Antibody changes against a TonB C-terminal domain

The target is a TonB C-terminal domain-containing protein from Flavobacteriales.

Target sequence: MIVENMPAFGPCVRMRGDERHQCTQMEIIKYVSSNTKYPPIAKDAGIQGTVFVYFVVGKNGKVRDVKVLREVDPRLDKEAVRVVESLPTFEPGQQRGKSVSVQYTIPVKFIIR

Starting antibody Fv: VH: EVQLLESGGGLVQPGGSLRLSCAASGFTFPLPLMSWVRQAPGKGLEWVSAIVWLDGSTYYADSVKGRFTISRDNSKNTLYLQMNSLRAEDTAVYYCAKDFFPFAYWGQGTLVTVSS VL: DIQMTQSPSSLSASVGDRVTITCRASQSIRNYLNWYQQKPGKAPKLLIYAANKLQSGVPSRFSGSGSGTDFTLTISSLQPEDFATYYCQQGDIEKGSTFGQGTKVEIK

A model of the two together, with the target as the first chain:
Amino acid sequence: MIVENMPAFGPCVRMRGDERHQCTQMEIIKYVSSNTKYPPIAKDAGIQGTVFVYFVVGKNGKVRDVKVLREVDPRLDKEAVRVVESLPTFEPGQQRGKSVSVQYTIPVKFIIR
Amino acid sequence: EVQLLESGGGLVQPGGSLRLSCAASGFTFPLPLMSWVRQAPGKGLEWVSAIVWLDGSTYYADSVKGRFTISRDNSKNTLYLQMNSLRAEDTAVYYCAKDFFPFAYWGQGTLVTVSS
Amino acid sequence: DIQMTQSPSSLSASVGDRVTITCRASQSIRNYLNWYQQKPGKAPKLLIYAANKLQSGVPSRFSGSGSGTDFTLTISSLQPEDFATYYCQQGDIEKGSTFGQGTKVEIK
């Protein structure tokens, strides 16, 4: 169920509703893109792909229960977990004025340009 | 309880257009990866298109590239498939599906018939 | 472009039989292999994901094995409700996801 206010961090915390949700999606994409480090051995071997990572933003806004849902390569998978675990503390999701846990599945992309 | 409900199917002439919708409800989390999969009468399954919900990245089977456009509306939790330049070989039941992890979900399908 | 070849195309079996269906990919797909069951007039149902992981609610008589290019779905003791068509799917959307041709399991 999509909650009344989705989790947010950074500039998105002052927004509400749909605007907040879209802002947070953009900020997660930016964070992952900026902070993912392509493991050199995997890059040199030409290994590419998208690792799908599950996590929960808890009622305290902290990221927990990080899991790889679709493996690509052990080195890429490990980096995908690291970058997701490094996400900042969110302002938690809210439903009717109460903090709630919200589940996410996000792509962590490894593309050689 | 998670539900996916397709709509928008029908009879259309070759060269015509049709837009399919898939309403997603009952999810306790944002949608991750969504796909359209079709099945021609008496035939096997054929993957058509996918969208990564978070960043909007799209993927298409070669058979539909340039003719079909997958999209989504975050505010309505709804997936779309715009089908243009339809051909007889596009006749099929079209299913929307959520990725298998952590749980896989399929709609019941909507029939598209492309015939003179 | 990854081709998925299922074998056999159909089989006849009796309740209680052990049934084995194979799927071969034209190139390595690691463990990106799913198995689906489909009954007439119904949407497909996921049985196995990541080659060997059982989806929630699926009976333990179903199992998957393999990696790379060669994969197997096994039904250890066929039940009346298992007569259906089975599909494998490689799930790498970046290379264009593809399904096998299907295997119809019929009552002998």

The site spans a helical stretch around Q25 and I29, strands carrying T50, F52 and Y104 to K109, and the loop from L69 to V72. Antibody residues are prefixed H: (heavy) or L: (light) and numbered sequentially along each chain; unprefixed residues are the target's. All structures and binding effects here are computed, not measured. Each mutant is built on and compared with the incumbent, the best design so far.

1. True or false: H:T28N/H:L33H/H:L54Q/H:F100L would outperform the starting design. Result: False, it is predicted to underperform badly. No reliable pose emerges. H:L54 had rested against Q25, I29 and I106, and H:F100 against R70. Polar glutamine may suit that largely greasy patch poorly, but four changes share the blame.

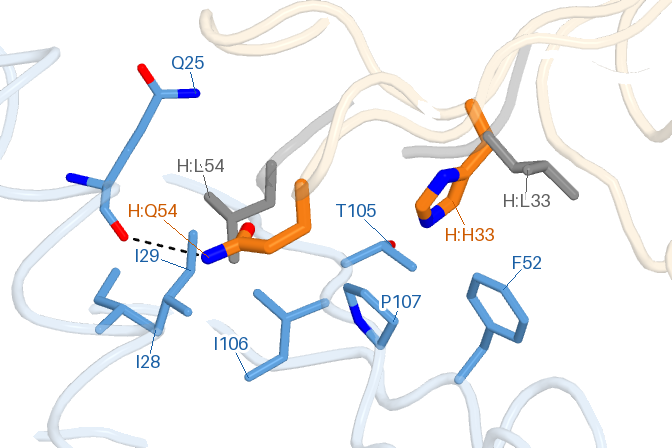
H:L54Q and H:L33H near target Q25, I29, F52 and I106, with old side chains gray, new ones orange and target residues blue. Only one of the repeated predictions is pictured each time, with dashes for its possible hydrogen bonds; the text counts only contacts that most of the models share.

2. Does H:L54F/L:E94D hurt binding? Result: No, it is predicted to help greatly, and the mutant becomes the incumbent. In CDR-H2, phenylalanine keeps leucine's partners and adds I28, Y104 and P107, plausibly filling the space between helix and strand better. In CDR-L3, the shorter aspartate retains the hydrogen bonds to T50 and adds G49. The pose shifts, costing H:D99 its salt bridge to R70. Neither change is tested alone.

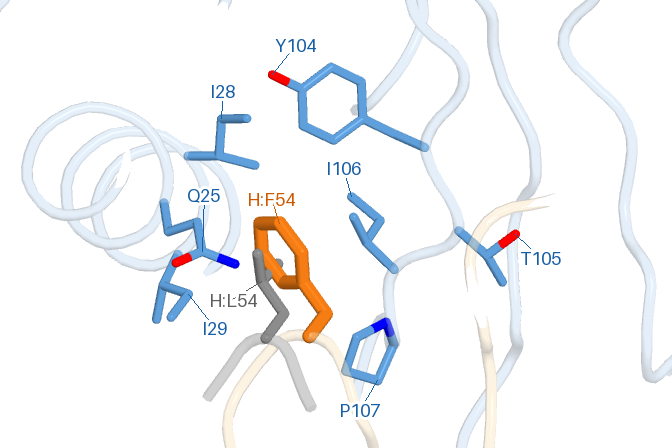
H:L54F among target Q25, I28, I29, Y104, I106 and P107.

3. Does L:Y32I help or hurt? Result: Neither, in the prediction, so the incumbent stays. The CDR-L1 tyrosine hydrogen-bonds to the V72 backbone, whereas isoleucine makes no lasting contact. That bond seems dispensable here.

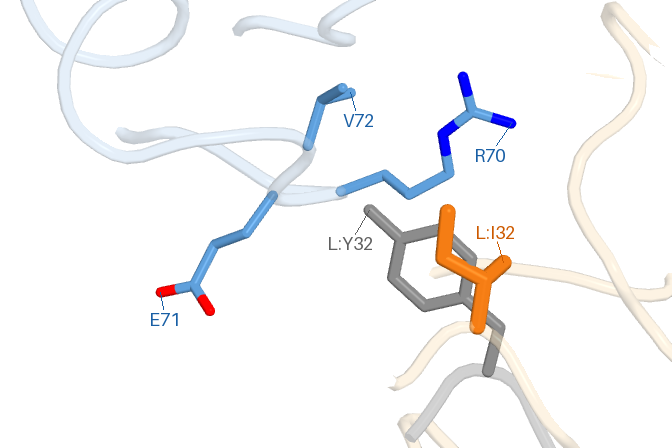
L:Y32I beside target R70, E71 and V72.

4. By your best estimate, does H:D55W strengthen, weaken or preserve binding? Result: Weakens it greatly, by this computed estimate. The aspartate lies against I29 and forms a salt bridge with K109. Tryptophan yields no dependable pose, probably because it removes the charge, adds too much bulk, or both.

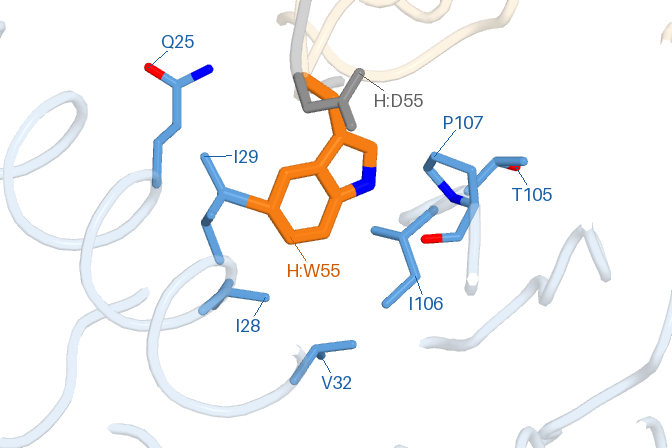
H:D55W near target I29, I106 and P107.

5. So if I introduce H:F29S, does binding go down? Result: No, predicted binding goes up, and the change is kept. The CDR-H1 phenylalanine leaned on Y54, while serine only grazes Q103, and H:L33 loses touch with F52. These lost contacts do not explain the gain.

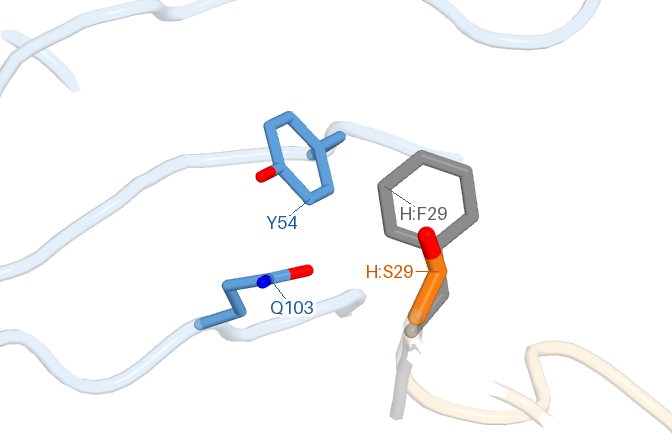
H:F29S near target Y54 and Q103.

6. Does H:D55L/L:R30K/L:G91A/L:D94A tend to improve or spoil binding? Result: It is predicted to spoil it severely. The complex cannot be placed with confidence. The original residues supplied the K109 salt bridge and hydrogen bonds to V72, R70 and T50, respectively. Stripping both acidic side chains is a plausible cause, though no change is isolated.

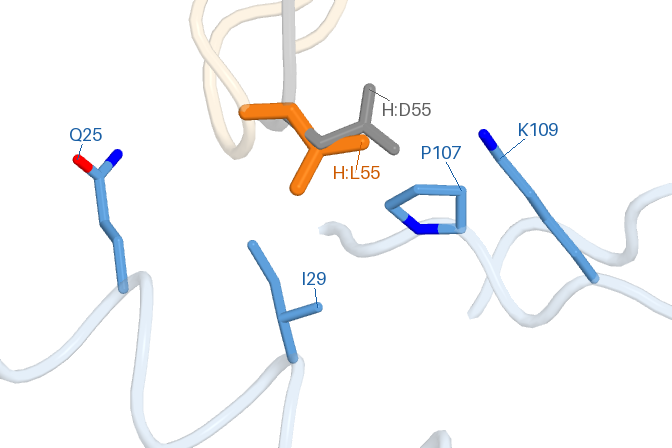
H:D55L near target I29 and K109.

7. True or false: H:P30S/H:V52I would outperform the incumbent. Result: False, the two are predicted to roughly tie, and the incumbent stays. Proline sat against Y54, Q103 and Y104, while serine merely brushes the target. Isoleucine keeps valine's hydrophobic contacts with F52 and P107. Either both changes are neutral or they offset each other.

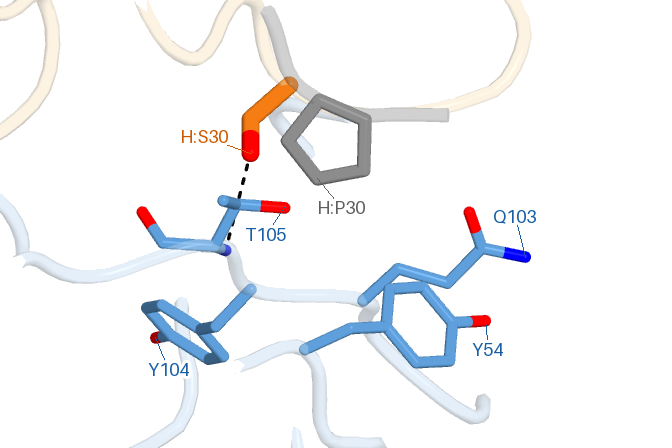
H:P30S beside target Y54, Q103, Y104 and T105.

8. Does H:S57P/L:R30L hurt binding? Result: Yes, predicted binding suffers greatly. Serine had hydrogen-bonded to K109 and arginine to the V72 backbone; the mutant has no trustworthy pose. Neither new side chain can hydrogen-bond, and proline may also distort CDR-H2.

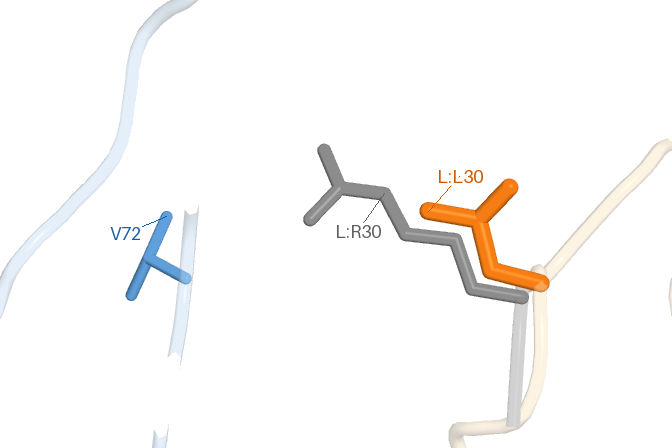
L:R30L near target V72, with the mutant laid onto the earlier design's pose.

9. Does H:P30S/H:D55Y/H:F101L/L:D92Y help or hurt? Result: Hurts, by a wide predicted margin. Again no convincing pose appears. H:F101 and L:D92 had little target contact to lose, so suspicion falls on removing the proline's packing and the K109 salt bridge, without excluding the other changes.

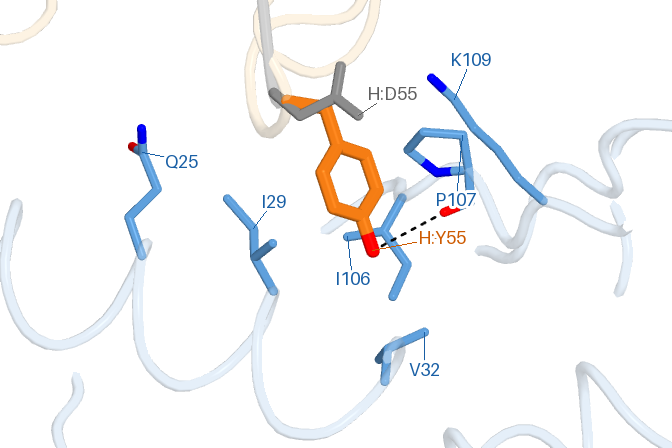
H:D55Y near target I29, P107 and K109.

10. Would H:P30S alone strengthen, weaken or preserve binding? Result: Weakens it, by the computed estimate. Serine gains a hydrogen bond to the T105 backbone but gives up proline's packing on Y54, Q103 and Y104, and H:P32 leaves F52. The rigid ring probably supports both packing and loop shape. The tie in mutant 7 now suggests that H:V52I compensated there.

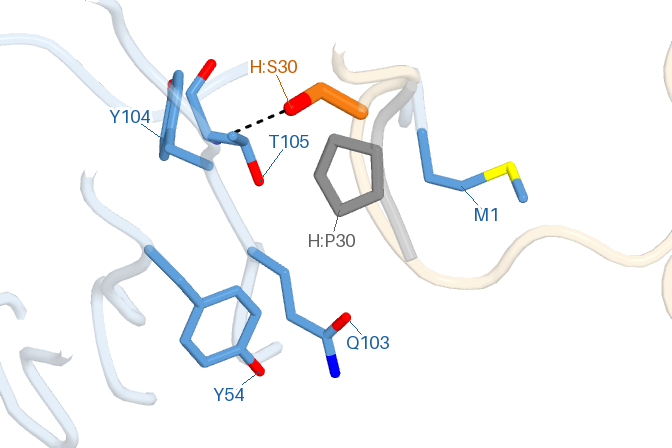
H:P30S among target Y54, Q103, Y104 and T105.

11. If I introduce H:T28I/H:F54L/H:F101Y/L:G91I, does binding go down? Result: Yes, it is predicted to drop sharply. The pose shifts, and backbone hydrogen bonds from H:T28 to Q103, H:F54 to Q25 and L:G91 to R70 disappear. Leucine also fails to reach I28, Y104 and P107. New contacts, including H:Y101 against L69 and a salt bridge from L:D94 to R70, apparently cannot compensate.

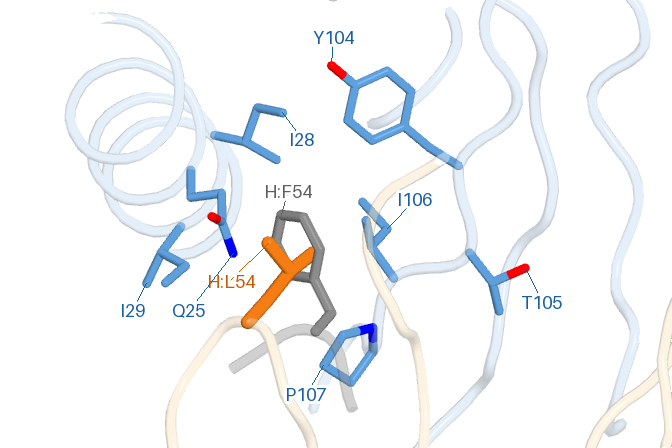
H:F54L near target Q25, I28, I29, Y104, I106 and P107.

12. Is H:V52I/H:P102S/H:A104D/L:S97Y likely to improve or spoil binding? Result: It is predicted to improve it greatly, and all four changes carry forward. Isoleucine still meets F52 and P107, and H:L33 regains F52. The other three positions, in CDR-H3 and CDR-L3, make no stable target contact before or after. A snugger hydrophobic fit or altered loop shapes could be responsible; the contacts cannot decide.

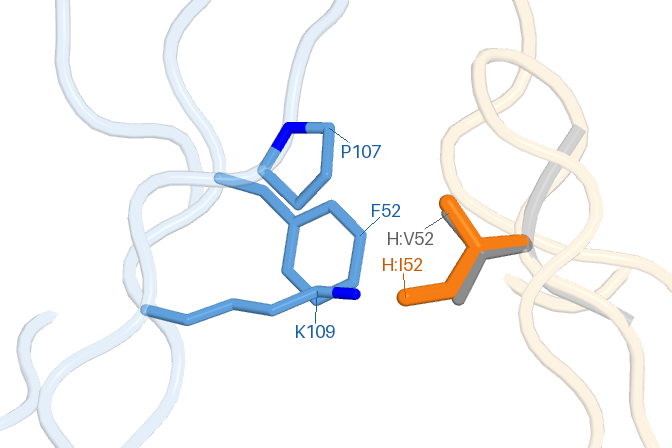
H:V52I beside target F52, P107 and K109.

13. True or false: H:P30F/H:F101L would outperform the incumbent. Result: False, it is predicted to fall far short. Proline had packed along Q103 to T105, with a backbone hydrogen bond to T105; phenylalanine only skims Q103. H:F101 spans F52, L69 and R70 in this incumbent, but leucine misses F52, which H:P32 also loses. Both changes seem to loosen the fit against the strands.

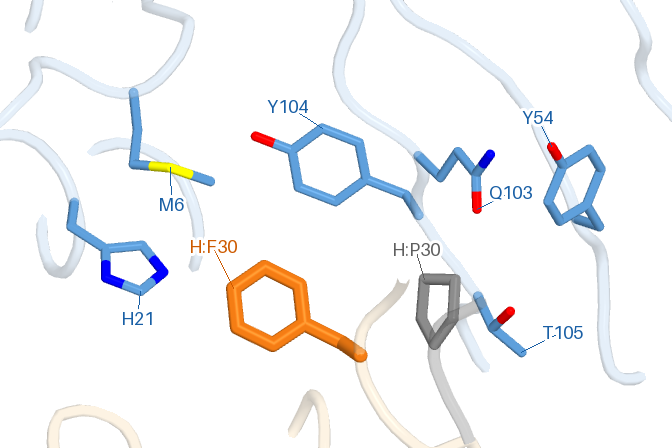
H:P30F near target Q103, Y104 and T105.

14. Does H:F54L/H:D55G/H:F101A/L:Y32P hurt binding? Result: Yes, heavily, according to the prediction. No credible pose remains. The mutant removes the K109 salt bridge and three aromatic rings that touched the helix, strands and R70 loop, probably too much to lose at once.

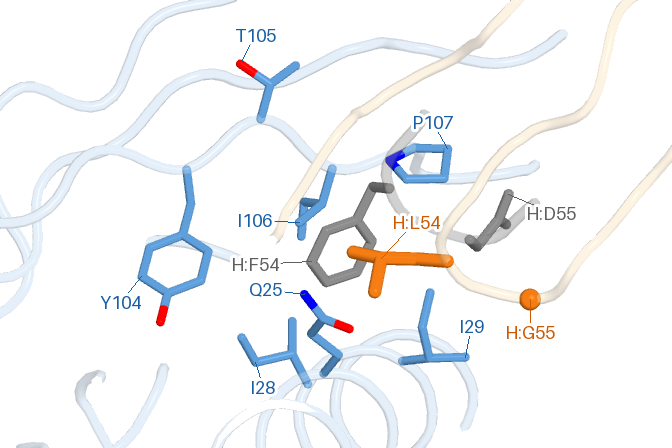
H:F54L and H:D55G near target Q25, I29, I106 and P107.

15. Does H:F54L/H:D55F help or hurt? Result: Hurts, with a large predicted loss. In a shifted pose, H:F55 takes over the contacts of H:F54, leaving H:L54 against M6. The K109 salt bridge is gone, and H:P30 loses Y104 and T105. The patch seems to attract a phenyl ring, but filling it from the neighbouring position disrupts the surrounding fit.

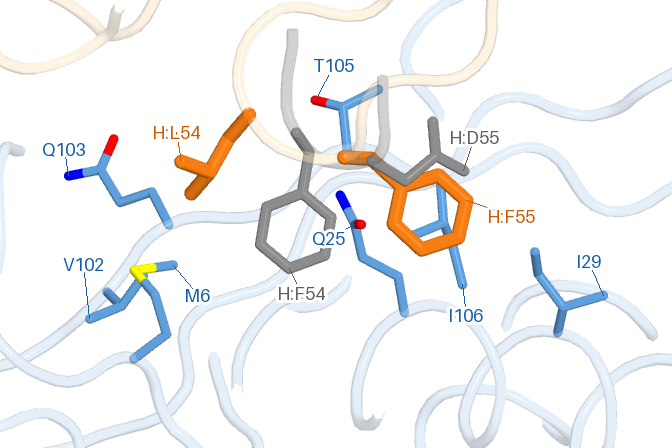
H:F54L and H:D55F near target M6, Q25, I29 and I106, with the old binder laid onto the new pose.

16. What is your estimate for H:P32Y/L:Y32R: stronger, weaker or preserved binding? Result: Weaker, as modelled. H:Y32 keeps proline's contact with T105 but loses F52, and H:P30 loses several strand contacts. L:R32 preserves tyrosine's packing on R70 and hydrogen bond to the E71 backbone, yet brings positive charge close to R70. Repulsion or a disturbed CDR-H1 could explain the decline.

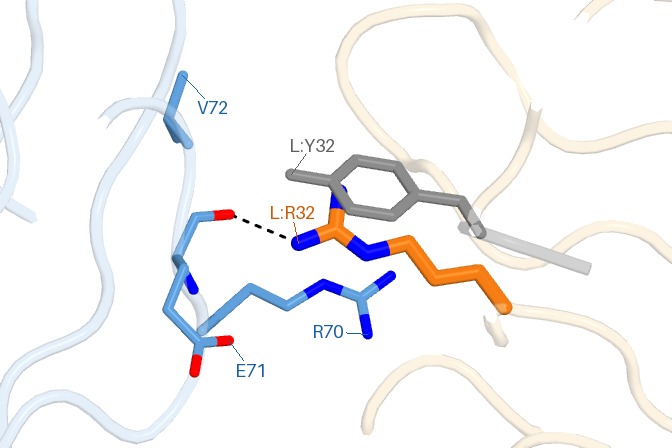
L:Y32R beside target R70, E71 and V72.

17. So with H:F54I/L:R30G, does binding go down? Result: Yes, it is predicted to drop. Isoleucine retains only Q25 and I106 from the ring's packing partners, and glycine loses arginine's hydrogen bond to the V72 backbone. Framework residue H:N74 gains a hydrogen bond to Q25, apparently too little to offset these losses.

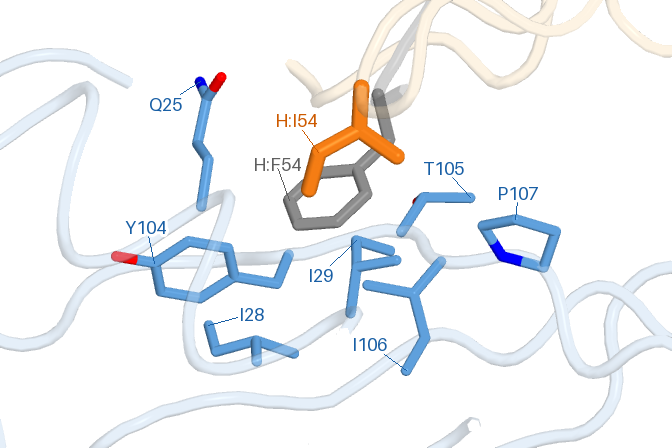
H:F54I near target Q25, I28, I29, Y104, I106 and P107.

The best design overall is mutant 12, carrying H:F29S/H:V52I/H:L54F/H:P102S/H:A104D/L:E94D/L:S97Y. It has a confidently modelled interface and is predicted to bind far better than the start.

Final sequence: VH: EVQLLESGGGLVQPGGSLRLSCAASGFTSPLPLMSWVRQAPGKGLEWVSAIIWFDGSTYYADSVKGRFTISRDNSKNTLYLQMNSLRAEDTAVYYCAKDFFSFDYWGQGTLVTVSS VL: DIQMTQSPSSLSASVGDRVTITCRASQSIRNYLNWYQQKPGKAPKLLIYAANKLQSGVPSRFSGSGSGTDFTLTISSLQPEDFATYYCQQGDIDKGYTFGQGTKVEIK

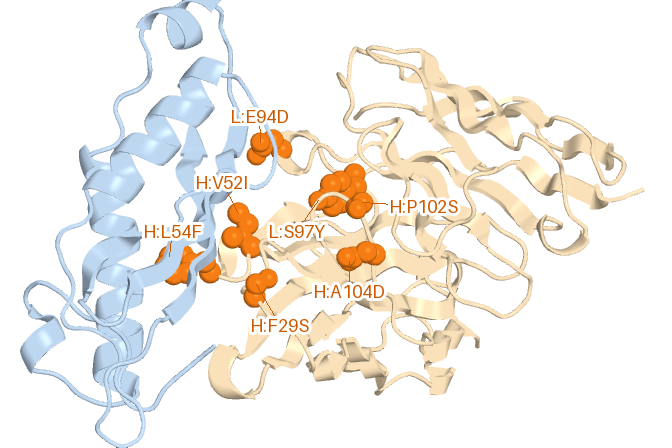
The whole final complex, with the target pale blue, the binder pale orange and side chains that differ from the start as orange spheres.

What does this target want? The predictions favor phenylalanine at H:54, between the Q25 to I29 helix and Y104, I106 and P107, with aspartate at H:55 and serine at H:57 engaging K109. Along the strands, they favor prolines at H:30 and H:32 and hydrophobic side chains around F52, supplied by H:L33, H:I52 and H:F101. Serine is preferred to phenylalanine at H:29. The light chain contributes hydrogen bonds, from L:D94 to T50, L:R30 to V72 and the L:G91 backbone to R70, while L:32 tolerated isoleucine in an earlier incumbent.

The predictions argue against removing the acid at H:55, shrinking or relocating the H:54 ring, replacing H:P30, and possibly placing positive charge beside R70. Among these, only H:D55W and H:P30S were tested alone, so the rest are inferences from combined changes.